# Fitting a helical minibinder to UreF

The surface this binder covers on urease accessory protein UreF, from Rhodobacterales, is mostly helical, with small hydrophobic residues and exposed phenylalanines among charged side chains and short loops. The binder has 94 residues in three helices. All structures and binding outcomes here come from computation, and none has been measured.

Target: MTDRDLLTLTQWLSPAFPLGAFAYSHALELAVSEGRVREATELQDWLAATLRFGAGRVDAALLAMTRQGAEAAEMAALAEALAGTRERWAETFEQGTAFMRTVAQMGGPEIPASALPVAVGVAARPLSLATRTVVSLYLHGFTSNLVSAGVRFVPLGQAAGQRVLAALHPVIAEVAEAALDTRAETLTTGSFAADLSSARHEDMDVRIFKT

Starting binder: MSEKEKEELRMIKKYSELVIESQDLIEEYIEYRKKLKEDPDSEEIKEKLEELMEKLREIRDKKADLKEEADPAAVVTSIEQHMKILEYRVYKNQ

Computed backbone of the complex, before any changes:
Amino acid sequence: MTDRDLLTLTQWLSPAFPLGAFAYSHALELAVSEGRVREATELQDWLAATLRFGAGRVDAALLAMTRQGAEAAEMAALAEALAGTRERWAETFEQGTAFMRTVAQMGGPEIPASALPVAVGVAARPLSLATRTVVSLYLHGFTSNLVSAGVRFVPLGQAAGQRVLAALHPVIAEVAEAALDTRAETLTTGSFAADLSSARHEDMDVRIFKT
Amino acid sequence: MSEKEKEELRMIKKYSELVIESQDLIEEYIEYRKKLKEDPDSEEIKEKLEELMEKLREIRDKKADLKEEADPAAVVTSIEQHMKILEYRVYKNQ
């Protein structure tokens, strides 16, 4: 049962699973074309930041909350509220829609359209797998897709790309573990009054230009 | 500072302001979702949630417009600054 459920999850998260034509990241492509990601180490750092602080963190938390019983419609709405850009929202919603369609066509449950991490979270509820395992494999697929883009855009050799992915395994595990206890309240960045330093980022903006 | 560097800095500041505004709206949205759980039939809370979501959608549109108008270098720099803001907030809230 657990082994069969692991195969099911692996199938869902494989590159061959039809998640739609939009498995891309304009942010990474731009970073490469502008010389900010030139080699394997810089790709690794960029992806680690995305996992720890960006879309990877948000997806992991949404998946974990949904899998652990949070109401699916609430999590779908939260996913839209948390999407930082139009491009990210379009990507995750289209992937979730394609995922739900394919699962239904395979005889699985019909689940309302939602962002990919919420859709996977609902679909994975009956699987006899730890939520940590579900999140880890999701993040591995997320990361593997971006490594593949980096291999093409930088470019990198295939072995270098695999070394980057392997080096990110501890980061994936870290983010997956943190997601198990994440609540919607902790996905915000805390009190925003104390964080008005973003509006006073003149010193930070100068440092960014100087690097 | 060149005119290009001045324009890049202006774009970065505009984008950062939108990031700050969106974070405030996200915090308010989550607070109202919590209130909705306590009062699931409140039309006032539901209307507020829709208002907040529409404002978030408008900010995402403004970000997209800035990226279309901007030099690619400024777009990449704005993305990098956004990631540093998120990193700071994550570490501050641990």
């Amino acid at each position: 049962m657990t082994d069969r459920d692991l195969l099911t999850l692996t199938q869902w998260l494989s590159p061959a699973f039809p998640l739609g034509a939009f498995a891309y990241s304009h942010a990474l492509e731009l970073a490469v074309s502008e010389g900010r990601v030139r080699e394997a180490t810089e790709l690794q750092d960029w992806l680690a930041a995305t996992l720890r602080f960006g879309a990877g963190r948000v997806d992991a938390a949404l998946l974990a909350m949904t899998r652990q019983g949070a109401e699916a419609a609430e999590m779908a709405a939260l996913a839209e509220a948390l999407a930082g850009t139009r491009e990210r929202w379009a990507e995750t919603f289209e992937q979730g829609t394609a995922f739900m369609r394919t699962v239904a066509q395979m005889g699985g449950p019909e689940i309302p359209a939602s962002a990919l991490p919420v859709a996977v979270g609902v679909a994975a509820r009956p699987l006899s797998l730890a939520t940590r395992t579900v999140v880890s494999l999701y993040l591995h697929g997320f990361t593997s897709n971006l490594v593949s883009a980096g291999v093409r855009f930088v470019p990198l050799g295939q072995a270098a790309g695999q070394r980057v992915l392997a080096a990110l395994h501890p980061v994936i595990a870290e983010v997956a573990e943190a997601a198990l206890d994440t609540r919607a309240e902790t996905l915000t960045t805390g009190s925003f009054a104390a964080d008005l330093s973003s509006a006073r980022h003149e010193d930070m903006d100068v440092r960014i230009f100087k690097t | 500072m060149s005119e290009k560097e001045k324009e890049e800095l202006r774009m970065i500041k505009k984008y950062s302001e939108l990031v700050i505004e969106s974070q405030d709206l996200i915090e308010e949205y989550i607070e109202y979702r919590k209130k909705l759980k306590e009062d699931p039939d409140s039309e006032e809370i539901k209307e507020k949630l829709e208002e907040l979501m529409e404002k978030l959608r408008e900010i995402r549109d403004k970000k997209a417009d800035l990226k279309e108008e901007a030099d690619p270098a400024a777009v990449v720099t704005s993305i990098e600054q956004h990631m540093k803001i998120l990193e700071y907030r994550v570490y501050k809230n641990q």

Each candidate adds mutations to the best design so far, the incumbent. Mutations are always in the binder, and target residues are identified as such.

1. What does E27S+I30F+R33E do to the first helix? E27 grazes the target's T188–S191 loop, I30 rests on target L78, A184 and E185, and R33 meets target E74. Predicted affinity is far lower, and no reliable pose emerges. Phenylalanine may crowd the site, and E33 may repel target E74.

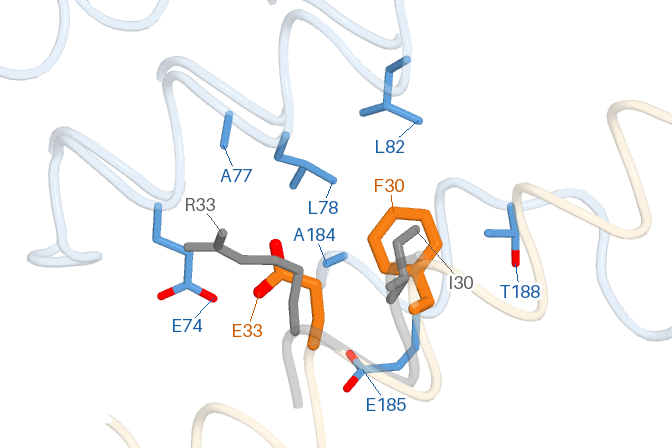
I30F and R33E laid onto the incumbent's pose, with old side chains gray, new ones orange, and target residues including E74, L78 and A184 blue. Only one of the repeated predictions is pictured each time, with dashes for its possible hydrogen bonds; the discussion ignores those that don't recur across predictions.

2. How does I20V+K63Y+Y88I fare? I20 touches target F192, K63 hydrogen-bonds to the backbone of target G84, and Y88 lies against target D195. The modelled interaction gets much weaker, with no dependable placement. All three helices change at once, so the cause is unclear.

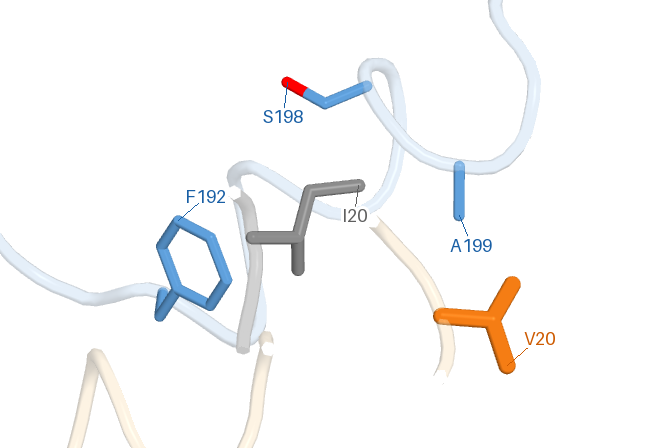
I20V laid onto the incumbent's pose near target F192, S198 and A199.

3. What about I20W+D24L+Y29L? I20 and Y29 contact target F192 and A81 respectively, while D24 has no steady partner. This is expected to be a far weaker binder, and its position is uncertain. Tryptophan may be too bulky for the space isoleucine fills.

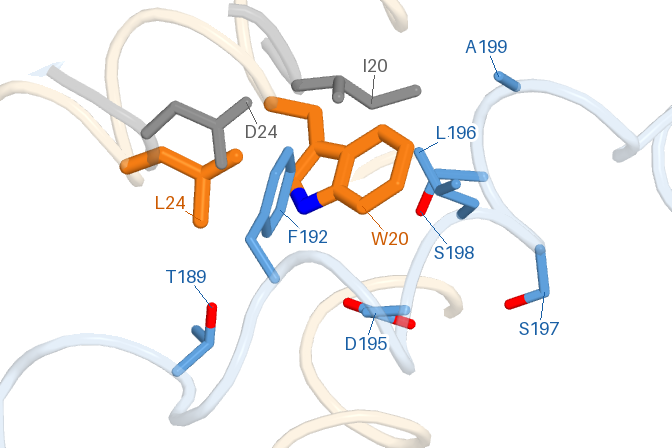
I20W and D24L laid onto the incumbent's pose near target F192, D195 and L196.

4. What comes of R60L+V76A+L86A? R60 forms a salt bridge with target E80, hydrogen-bonds to the backbone of target E80 and A83, and lies along target G84–R86. V76 touches target L30, A31, E34 and R36, and L86 meets target F53. Predicted affinity is much lower, without a convincing pose. Leucine cannot make arginine's polar bonds, a plausible part of the cost.

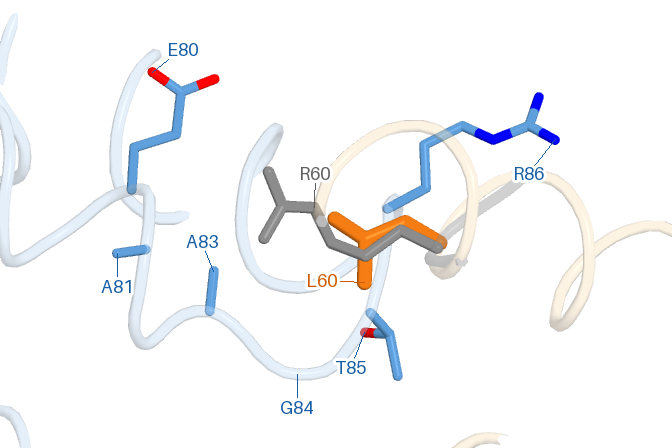
R60L laid onto the incumbent's pose beside target E80, A83 and G84–R86.

5. How does R60F+V76L+R89I compare? R60 and V76 sit as before, while R89 bonds to target T189 and D195 and touches target F192. The modelled interaction gets weaker. In a shifted pose, F60 still covers target G84–R86 and L76 keeps valine's partners, but I89 finds none. Losing the polar bonds of both arginines probably matters.

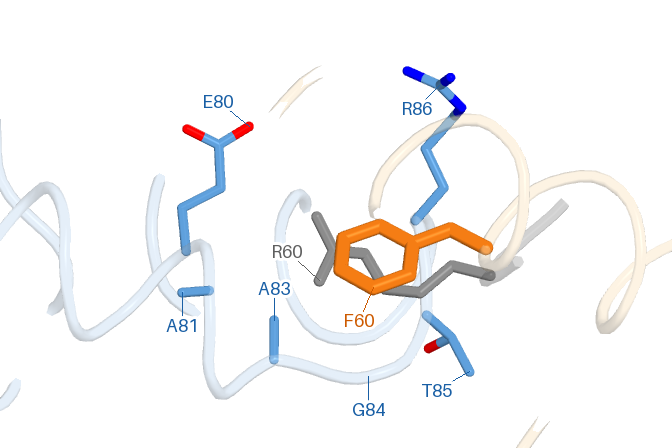
R60F beside target E80, A83 and G84–R86.

6. What happens with L56A+K63R+L86E? The original residues meet the target at A81, the G84 backbone and F53, respectively. The set is computed to be strongly unfavorable. The binder docks differently: A56 only brushes target A81, R63 bonds to the backbone of target A83, and E86 has no steady contact. A carboxylate is probably a poor partner for an aromatic face.

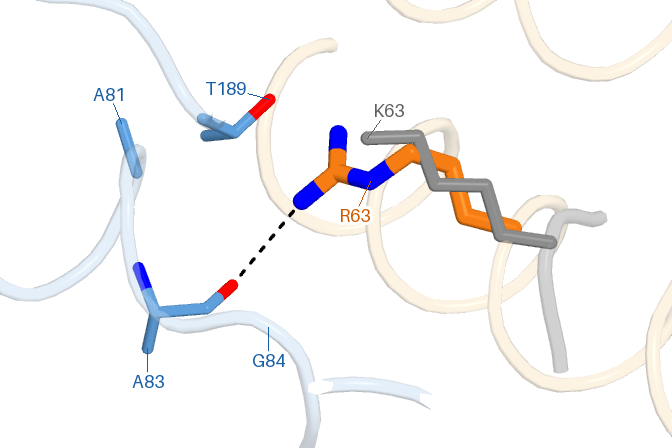
K63R near target A83 and G84, with the old binder laid onto the new pose.

7. Where does E27Y+P72A+E80Q lead? E27 skims the target's T188–S191 loop, P72 rests on target E34, and binder E80 pairs with target R36. Predicted affinity is lower. The pose shifts and Y27 reaches target T189, but A72 loses contact and Q80 forms no salt bridge. The third helix also slips off target L30, suggesting a loosened hold there.

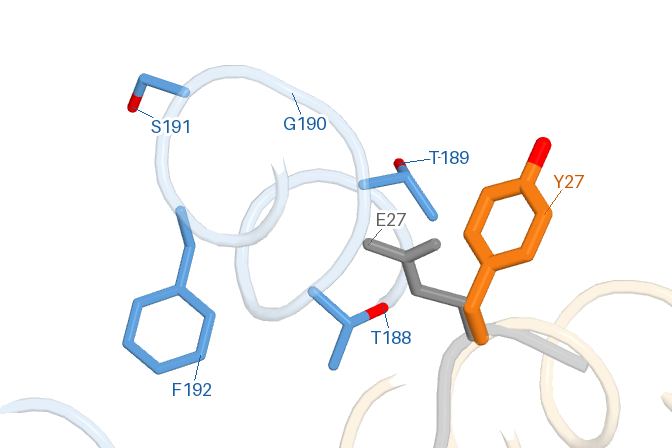
E27Y beside target T188–F192.

8. What is the effect of E8K+E27L+Y91N? E8 has no regular partner, E27 is at the loop's edge, and Y91 lies on target F53. The candidate is expected to be a much weaker binder. L27 gains target T188, but K8 and N91 make no lasting contact, and the shifted binder loses contacts with target L30 and E34. Removing the ring from target F53 may contribute.

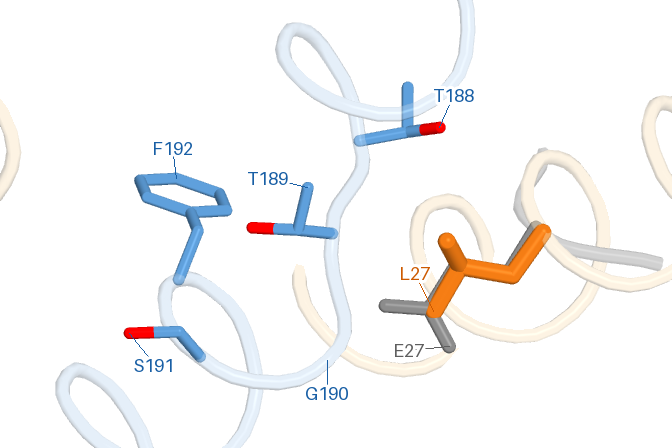
E27L beside target T188–F192.

9. How about I20V+V75W+I85D? I20 sits on target F192 and V75 on target L30, while I85 has no steady contact. The modelled interaction weakens. As the pose moves, V20 merely grazes target L196 and S197, W75 and D85 go unpartnered, and contacts with target E34 and R36 are lost. Tryptophan may not fit where valine does.

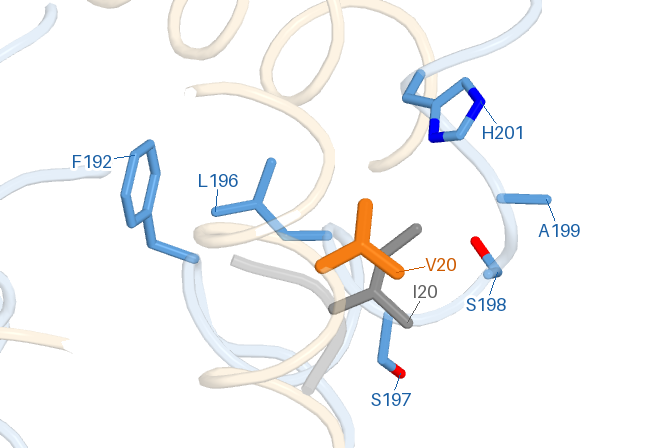
I20V near target F192, L196 and S197.

10. What does I12R+I30L+D65E change? I12 touches target F209, I30 meets target L78, A184 and E185, and D65 makes no steady contact. These mutations are computed to be unfavorable. The binder shifts, its new leucine settles on target L82 and T188, and neither R12 nor E65 engages. Losing hydrophobic cover on target F209 is one possible reason.

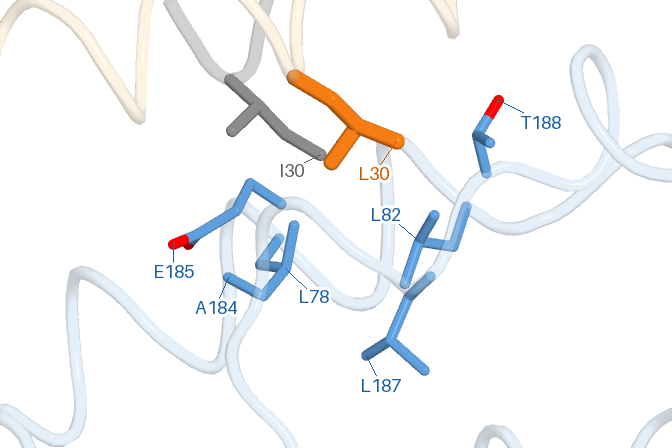
I30L among target L78, L82, A184 and T188.

11. What follows from Y29V+T77I+L86V? Y29 rests on target A81, T77 hydrogen-bonds to target R36, and L86 touches target F53. Predicted affinity is about the same, so the incumbent stays. V29 and I77 only skim their partners, while V86 still meets target F53. A smaller branched hydrophobe seems sufficient there.

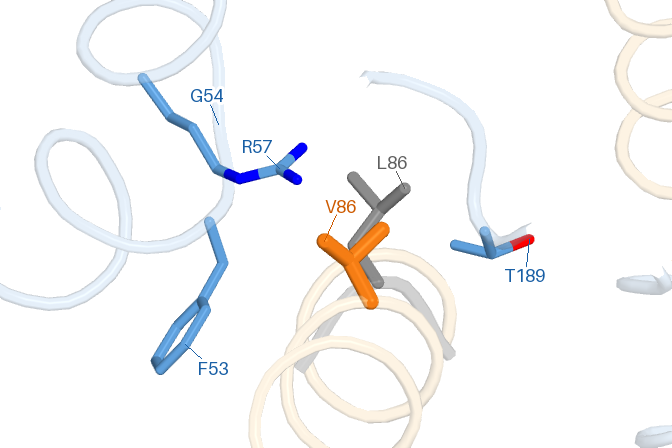
L86V beside target F53, G54 and R57.

12. How does Y29W+K67R+E80D perform? Y29 contacts target A81, K67 pairs with target E87, and binder E80 pairs with target R36. Predicted affinity is higher, and this becomes the incumbent. W29 spreads across target A77, L78 and A81, R67 adds contact with target T85, and both salt bridges survive. Broader packing may explain the gain, though no mutation is tested alone.

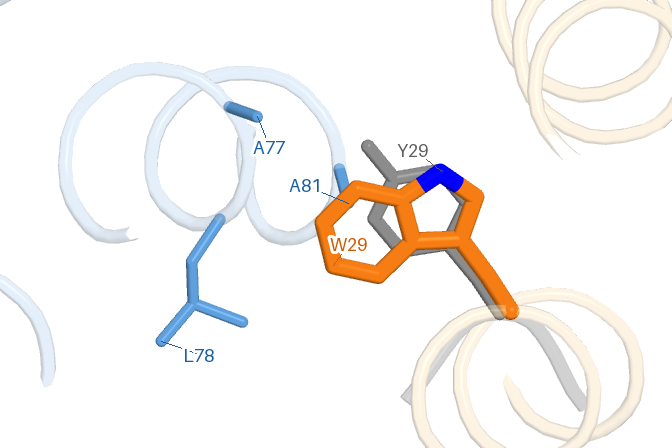
Y29W against target A77, L78 and A81.

13. What does Q23E+V76A+D80E do? In the incumbent, Q23 brushes target L187 and F192, V76 touches target L30, A31, E34 and R36, and D80 pairs with target R36. The modelled interaction gets stronger, and all three mutations carry forward. E23 settles against target F192, and A76 keeps every partner except A31. The restored E80 lies against target R36 as well as pairing with it, perhaps helped by its extra length. V76A was also in candidate 4, so its company evidently matters.

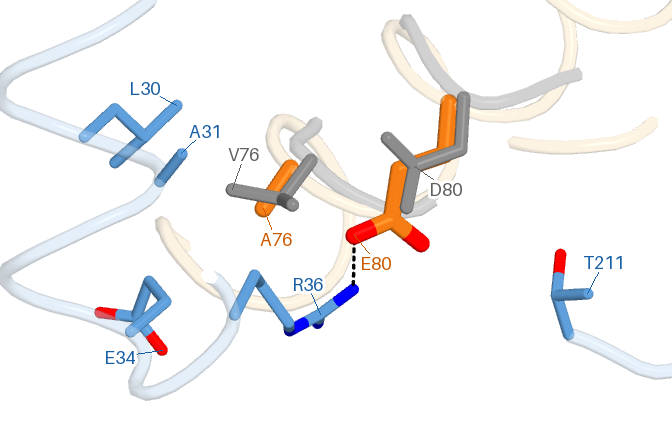
V76A and D80E near target L30, E34 and R36.

14. What of L9K+W29Y+R60L? L9 now has no steady partner, W29 covers target A77, L78 and A81, and R60 holds its network around target E80. This is expected to be a far weaker binder, with no trustworthy pose. As in candidate 4, the loss of R60 is a suspect.

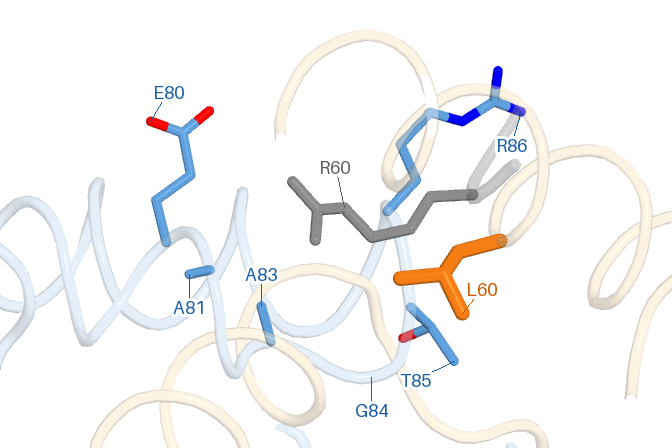
R60L laid onto the incumbent's pose near target E80 and A83–R86.

15. And L9K+R60L+R67K? L9 and R60 start as above, and R67 contacts target T85 and E87. The combination is computed to be highly unfavorable, again without a settled pose. Keeping W29 does not rescue it, which points toward the shared L9K and R60L without separating them.

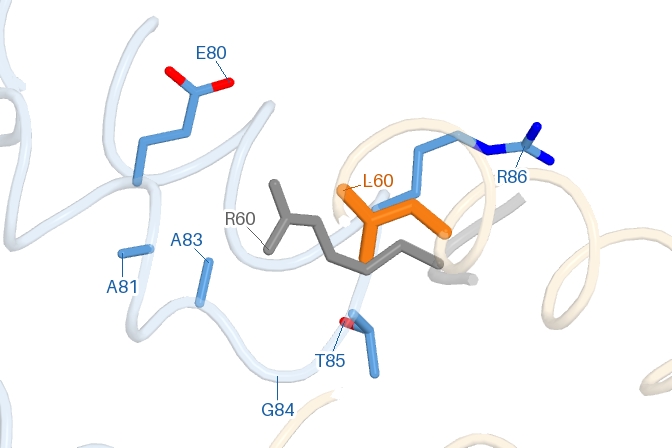
R60L laid onto the incumbent's pose alongside target E80, A81 and G84.

16. How does E17D+W29Y+L56K turn out? E17 has no steady contact, W29 spans target A77, L78 and A81, and L56 touches target A81. Predicted affinity is essentially unchanged, and the incumbent remains. Y29 reaches only target A81, but D17 pairs with target R200 and K56 hydrogen-bonds to the backbone of target A81. These new bonds may offset the smaller ring.

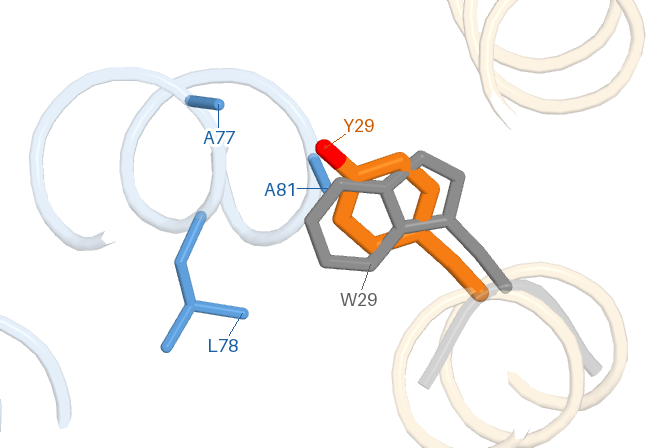
W29Y against target A77, L78 and A81.

17. What results from S16V+K37H+Q81L? S16 touches target F209, K37 pairs with target E74, and Q81 grazes target I208 and T211. The modelled interaction holds about level, so the mutations are not kept. V16 and L81 have no steady contacts, H37 hydrogen-bonds to target E74, and Y88 gains a bond to target D195. The losses and gains may roughly cancel.

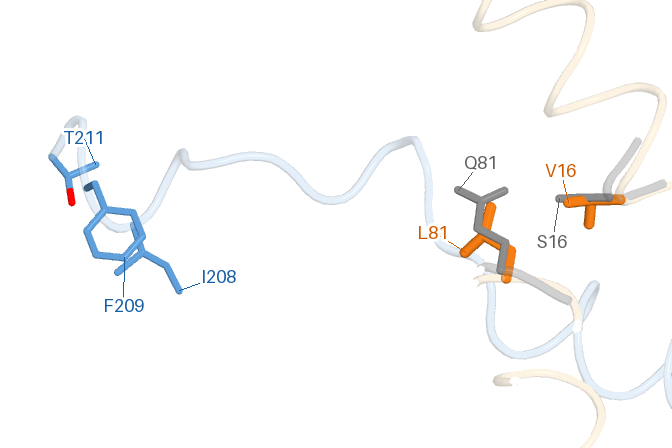
Q81L and S16V near target I208, F209 and T211.

The best design overall is candidate 13, which differs from the start by Q23E+Y29W+K67R+V76A. Its predicted affinity is far higher than the starting binder's, and its interface is modelled with confidence.

Final binder: MSEKEKEELRMIKKYSELVIESEDLIEEWIEYRKKLKEDPDSEEIKEKLEELMEKLREIRDKKADLREEADPAAVATSIEQHMKILEYRVYKNQ

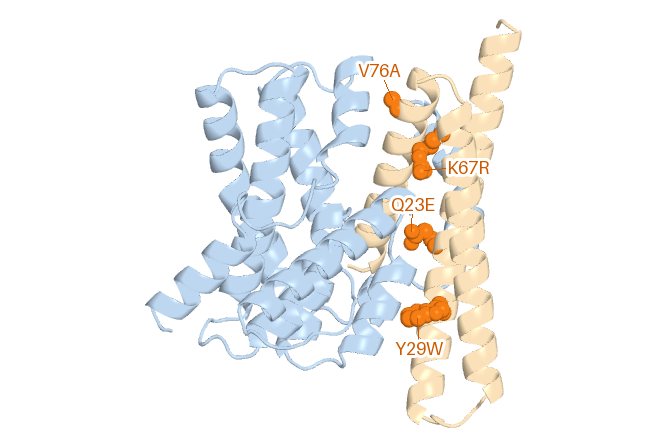
The final complex, with the target pale blue, the binder pale orange, and side chains that differ from the start shown as orange spheres.

So what does this target want? Because mutations always come in groups, the preferences at single positions are inferences. The predictions favor arginine at binder position 60, bonding to the target's E80 and nearby backbone; every candidate replacing it is computed to bind more weakly. They also favor an acid at binder position 80 facing target R36, and a basic residue at 67 facing target E87.

Around those polar contacts, the predictions favor well-fitted hydrophobic packing: binder I20 on target F192, I30 on target L78 and A184, I12 on target F209, V75 on target L30, and Y91 with leucine or valine at 86 on target F53. The best design also has tryptophan at 29, glutamate at 23 and a small alanine at 76, although position 29 tolerates smaller residues in some combinations.

The changes to avoid, by these predictions, are trading the binder's salt-bridging arginines for hydrophobes, placing polar residues against target F53, and putting bulky aromatics at positions 20, 30 or 75.